# Recognition of a bacterial B3/B4 domain by a helical minibinder

The starting design is an 85-residue minibinder that lays its third helix, and the loop that follows, against a bacterial B3/B4 tRNA-binding domain-containing protein.

Target sequence: MYFSIQKELFDLLPDLTIGVVVAGGLDNTHPSSEIDQLLQQAVEALKKNFIGDKAQDHPRIKPWRNAFAKLGISGSKFPSSVESIARRILKGDPFPKINSLVDLYNSVSLKYLVPMGGHDLDTLRGNIYLRFTEGWEPFTPMGSGERAAVPKGELVYRDDQEVLTRNWVWRQCEKDKTTEQTRNIFIPIDVLGEVGSQWANEIINELSEGIPKFLGGTFFSAILNREKTSIEFSF

Starting binder sequence: SKELIDKFFEMMDKAFKTAPEKDREKYEELKEMVKKGEPLTEEEKELLLKLIYKGIFIVYLQGEGDDLDEEEEKALEAFKELLKQ

From helix 3, binder Phe57 rests on a hydrophobic patch formed by target Ile85, Phe95, Pro96 and Ile98. The binder's acidic loop pairs with the target backbone around Trp170, while helix 4 meets target Arg88, Lys91 and Asp93. On helix 1, binder Thr18 hydrogen-bonds to target Glu174 and Lys177.

All structures and effects described here are computed predictions, untested by experiment. Each step mutates the reference, meaning the best design so far.

## Helix 3 and the acidic loop

The first step, I56K, replaces a helix 3 isoleucine that has no persistent contact with the target. Predicted affinity decreases sharply, and the starting design remains the reference. The variant cannot be placed reliably on the target, so contacts offer no explanation, although a new positive charge near target Arg88 could be unfavorable.

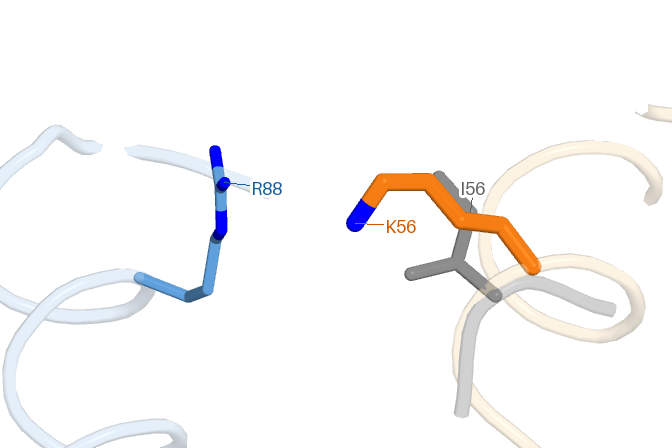
I56K near target Arg88, with the old side chain in gray, the new one in orange and the target in blue. These views use one predicted model apiece and draw its polar contacts as dashes; the description keeps to bonds found in a majority of the models.

D66G removes a loop aspartate that lies against target Trp170 and forms a salt bridge with Arg171. The mutation is predicted to strengthen binding and joins the reference. Gly66 makes a backbone hydrogen bond to the main chain of target Trp170, while binder Gly65 loses its bond to target Ser84. Glycine allows backbone angles that other residues resist, and that freedom may be worth more here than the salt bridge.

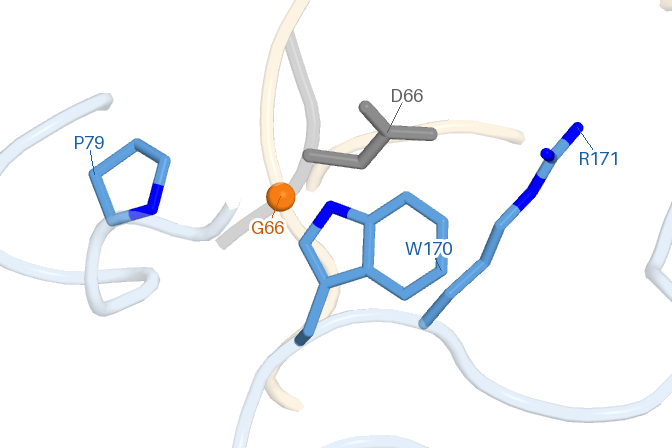
D66G with target Pro79, Trp170 and Arg171.

L61N puts a polar amide in place of a helix 3 leucine that now rests on target Ile85. Predicted affinity decreases, so leucine stays. Asn61 still reaches the same partner but probably suits its nonpolar surface less well. Among other shifts, binder Glu64 loses a hydrogen bond to the backbone of target Gly117.

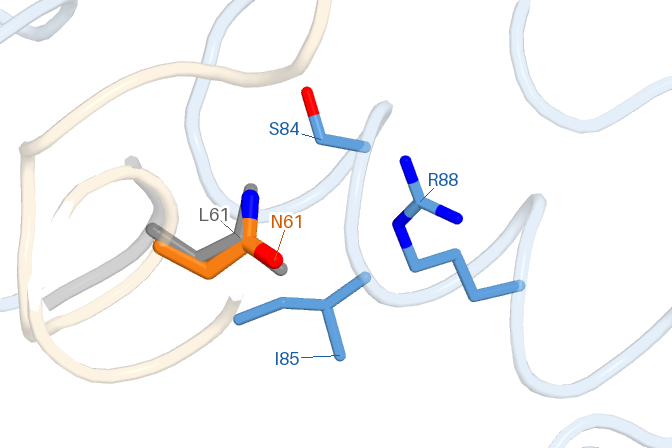
L61N beside target Ser84, Ile85 and Arg88.

V59L/D67S alters helix and loop together. Binder Val59 only grazes target Met142 and Arg171, whereas binder Asp67 lies on target Ser84 and forms salt bridges with Arg87 and Arg88. The pair is predicted to weaken binding and is dropped. Leu59 packs against target Met142, and Ser67 hydrogen-bonds to target Pro79, Trp170 and Arg171. These gains may not repay the lost charge pairing, though the step cannot separate the mutations.

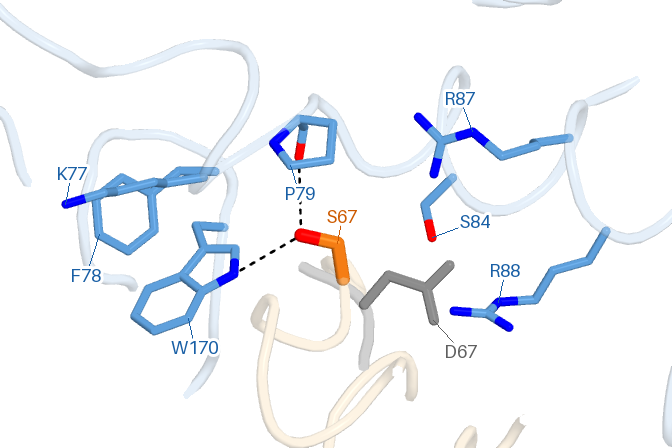
D67S among target Pro79, Ser84, Arg87, Arg88 and Trp170.

V59G strips away the same valine side chain, with its glancing approach to target Met142 and Arg171. The result is a decrease in predicted affinity, and valine is retained. Gly59 makes no lasting contact, and binder Thr18 and Glu64 lose interactions elsewhere. Glycine tends to destabilize helices, which may matter more here than the small loss of surface.

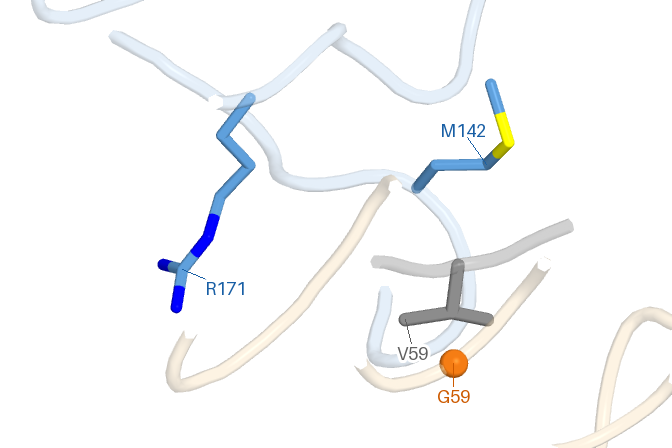
V59G with target Met142 and Arg171.

## The flanking helices

On helix 4, E73Q neutralizes a glutamate that forms salt bridges with target Arg88 and Lys91. This is predicted to weaken binding, and the reference stands. Gln73 manages only a hydrogen bond to target Arg88. Because glutamine and glutamate are nearly the same shape, the charge is probably what this basic surface rewards.

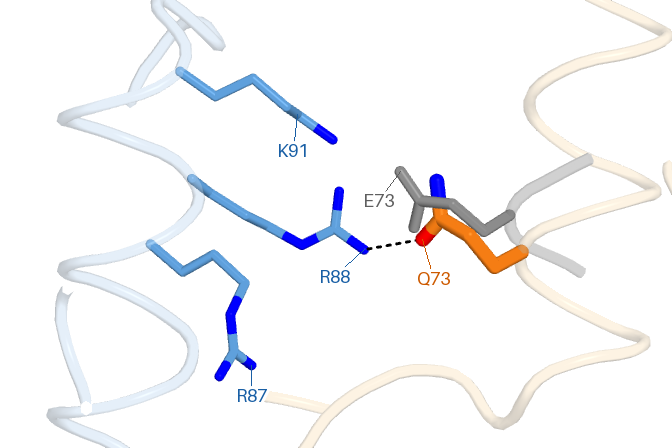
E73Q facing target Arg87, Arg88 and Lys91.

Further along the helix, K80I replaces the lysine that pairs with target Asp93. Predicted affinity falls, and the mutation is set aside. Binder Ile80 finds no stable partner, and binder Tyr53 also loses its hydrogen bond to target Asp93. The lysine may therefore help organize a small polar network around the aspartate.

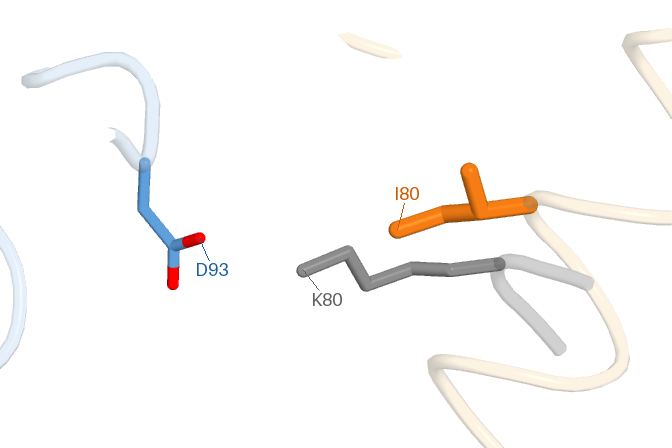
K80I and target Asp93.

K14Q changes a helix 1 lysine that just brushes target Gly143. Binding is predicted to weaken, so lysine is kept. Gln14 remains peripheral, close to target Gly143 and Ser144. Farther away, binder Phe57 loses contact with target Val102 and binder Glu64 its bond to target Gly117, but the local contacts do not explain the result.

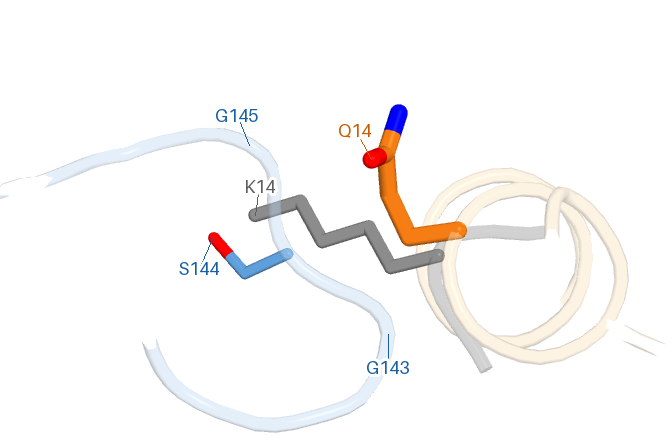
K14Q near target Gly143, Ser144 and Gly145.

## The loop and its junction with helix 3

D67W substitutes a large aromatic ring for the loop aspartate that touches target Ser84 and pairs with Arg87 and Arg88. Predicted affinity decreases, leaving the reference unchanged. Trp67 spreads over target Pro79, Ser84 and Arg88, but the salt bridges disappear and binder Phe57 loses contact with target Ile98. Added surface seems a poor substitute for a negative charge beside the arginines.

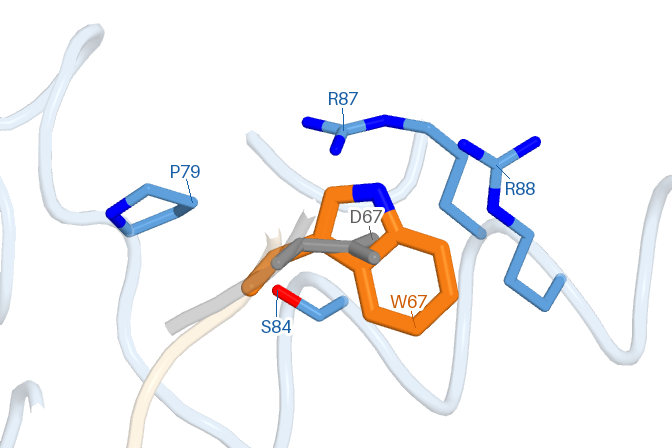
D67W with target Pro79, Ser84, Arg87 and Arg88.

In K54N/E64D, the helix 3 lysine being replaced leans on target Ile98. The loop glutamate lies against target Met116, Gly117 and Val169, and hydrogen-bonds to the backbone at Gly117 and Trp170. The combination is predicted to weaken binding greatly and is discarded. Asn54 contacts target Pro96 and Ile98 and bonds to the Lys97 backbone, while Asp64 is left touching target Trp170 and pairing with the Arg171 backbone. The shorter acid may be unable to reach target Gly117, although either mutation could be responsible.

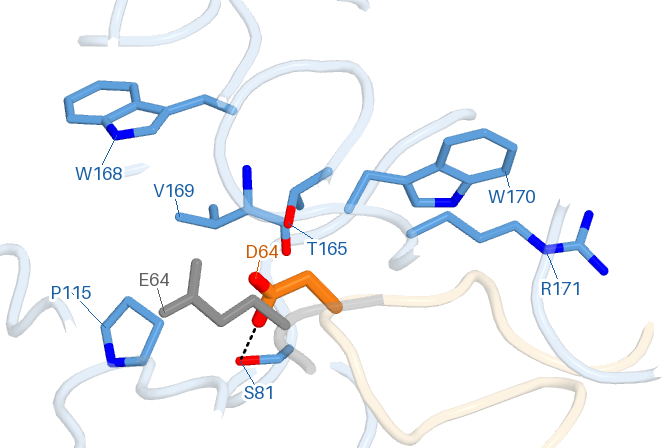
E64D with target Ser81, Pro115, Thr165, Val169, Trp170 and Arg171.

L61D introduces a charge where the binder's leucine meets target Ile85. Predicted affinity drops, and the mutation is not kept. Asp61 forms a salt bridge with target Arg88, while binder Glu77 loses one with target Lys91. Together with L61N, this suggests that a polar group here gains too little to pay for shedding its water.

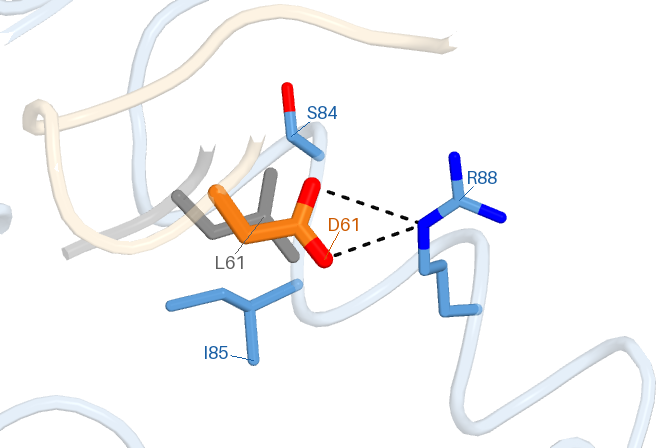
L61D beside target Ser84, Ile85 and Arg88.

L61I/Q62G changes that same leucine on target Ile85 along with the adjoining loop glutamine, which only skims target Val102, Gln172, Lys177 and Thr178. Predicted affinity increases greatly, and the reference now carries L61I/Q62G/D66G. Ile61 settles against target Ser81 and Ser84. Binder Ile58 and Val59 gain packing with target Ile98 and Met142, respectively, and binder Gly63 pairs with the backbone of target Met116, while binder Glu64 gives up its bonds to target Gly117 and Trp170. A branched nonpolar residue followed by a flexible glycine plausibly lets helix and loop reseat, but neither mutation can be credited alone.

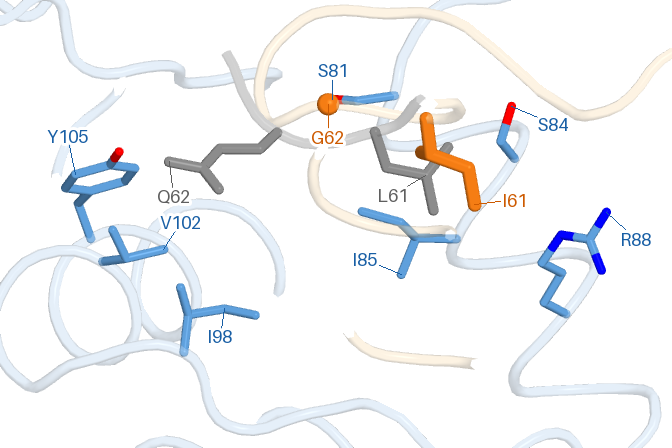
L61I/Q62G among target Ser81, Ser84, Ile85, Arg88, Ile98, Val102 and Tyr105.

## The helix 3 face and its polar borders

K54P/E72W replaces binder Lys54, now lying on target Pro96 and Ile98, and helix 4's Glu72, which forms a salt bridge with target Arg171. Binding is predicted to weaken severely, and neither mutation is kept. No dependable bound arrangement emerges, so new contacts cannot be assigned. Proline may disrupt helix 3, and tryptophan cannot maintain the charge pair.

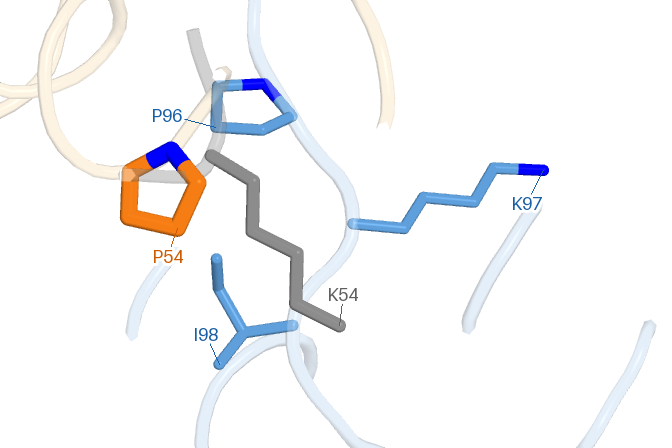
K54P laid onto the reference pose, with target Pro96, Lys97 and Ile98.

Y60M/D67Q exchanges a helix 3 tyrosine that rests on target Arg171 and the loop aspartate that engages target Ser84, Arg87 and Arg88. A large decrease in predicted affinity follows, and the reference holds. Met60 scarcely reaches target Met142 and Arg171. Gln67 touches target Pro79 and keeps a backbone bond to Arg171, but forms no salt bridges, and the loop loses bonds to target Ser81 and Met116. This fits a need for charge at binder position 67, though losing the aromatic ring may also contribute.

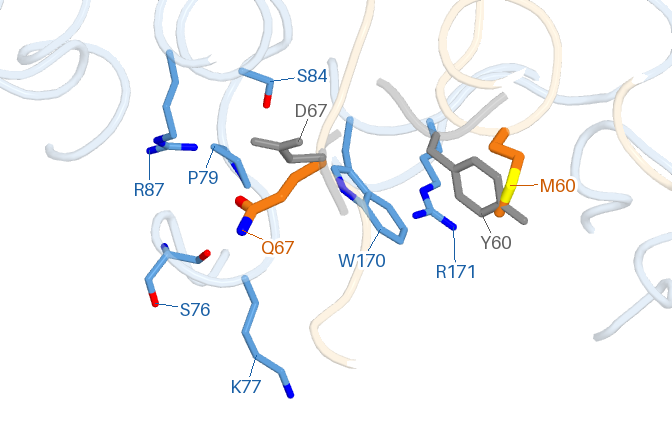
Y60M/D67Q with target Pro79, Ser84, Arg87, Trp170 and Arg171.

K54I/G66E alters the lysine on target Pro96 and Ile98 and the loop glycine whose backbone now bonds to target Pro79 and Ser84. The pair is predicted to weaken binding markedly and is rejected. Ile54 keeps the lysine's partners, but Glu66 merely grazes target Trp170. The binder shifts, separating its Phe57 from target Ile98 and its Val59 from target Met142. Given the earlier D66G result, loss of glycine is a plausible cause, although K54I may share the effect.

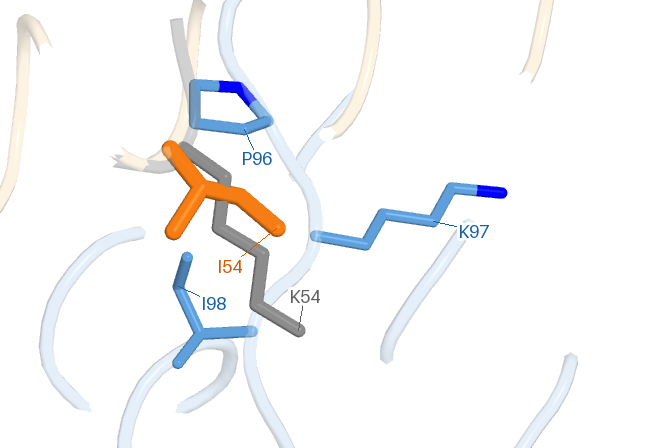
K54I with target Pro96, Lys97 and Ile98.

F57W/G63E enlarges both residues. Binder Phe57 sits among target Ile85, Phe95, Pro96, Ile98 and Asn106, and the backbone of binder Gly63 bonds to target Ser81 and Met116. Predicted affinity decreases steeply, so both originals stay. Trp57 no longer contacts target Ile98 or Asn106. Glu63 reaches target Val102, Tyr105, Gly117 and Gly118 but loses the pairing with Met116. Either larger side chain may disturb a close fit.

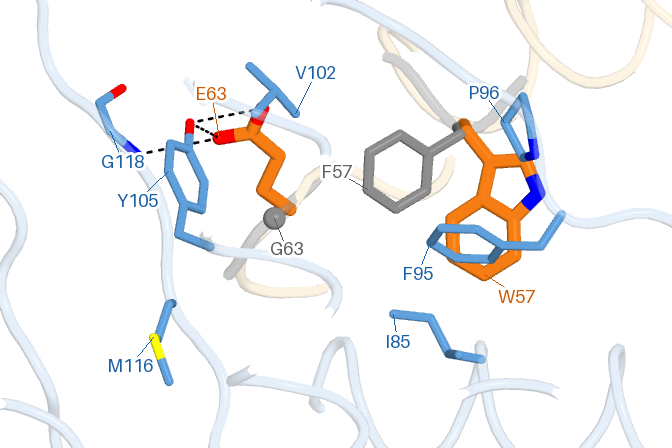
F57W/G63E among target Ile85, Phe95, Pro96, Val102, Tyr105, Met116 and Gly118.

K80D reverses the charge of the helix 4 lysine paired with target Asp93. The mutation is predicted to weaken binding greatly and is not adopted. Binder Asp80 has no consistent contact, and binder Tyr53 again loses its bond to target Asp93. As with K80I, the salt bridge is gone, and repulsion between the acids may add to the cost.

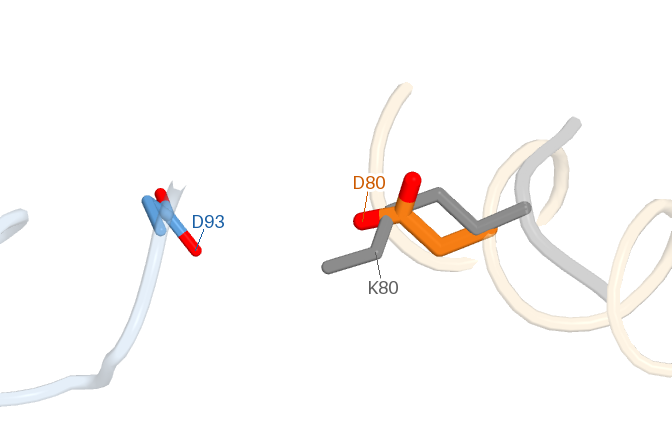
K80D and target Asp93.

## The interface as a whole

The best design overall carries L61I/Q62G/D66G. Its interface is modelled with confidence, and its predicted affinity is much higher than that of the starting design.

Final binder sequence: SKELIDKFFEMMDKAFKTAPEKDREKYEELKEMVKKGEPLTEEEKELLLKLIYKGIFIVYIGGEGGDLDEEEEKALEAFKELLKQ

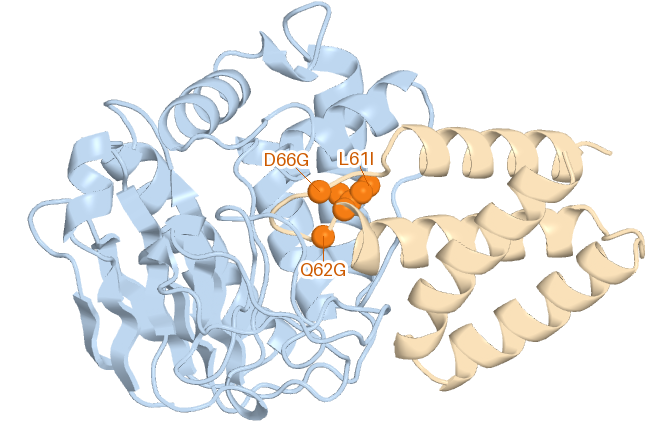
The final complex, with the target in pale blue, the binder in pale orange and the side chains that differ from the start as orange spheres.

The predictions favor a binder whose helix 3 presents a closely fitted, largely nonpolar face. Binder Phe57 covers the patch around target Phe95, supported by packing from binder Lys54, Ile58, Val59 and Tyr60, and by an aliphatic side chain at position 61. In the binder's loop, they favor glycine at 66 and, on the evidence of paired mutations only, glycine at 62 and 63 and glutamate at 64. Much of this loop's recognition runs through its backbone.

Around that core, the predictions favor complementary charges: binder Asp67 and Glu73 toward the cluster of target Arg87, Arg88 and Lys91, and binder Lys80, alongside Tyr53, toward target Asp93. They disfavor removing or reversing those charges, placing a polar residue at binder position 61, or introducing lysine at 56 or glutamine at 14. Helix-breaking residues within helix 3 and bulky replacements for the loop glycines also appear best avoided.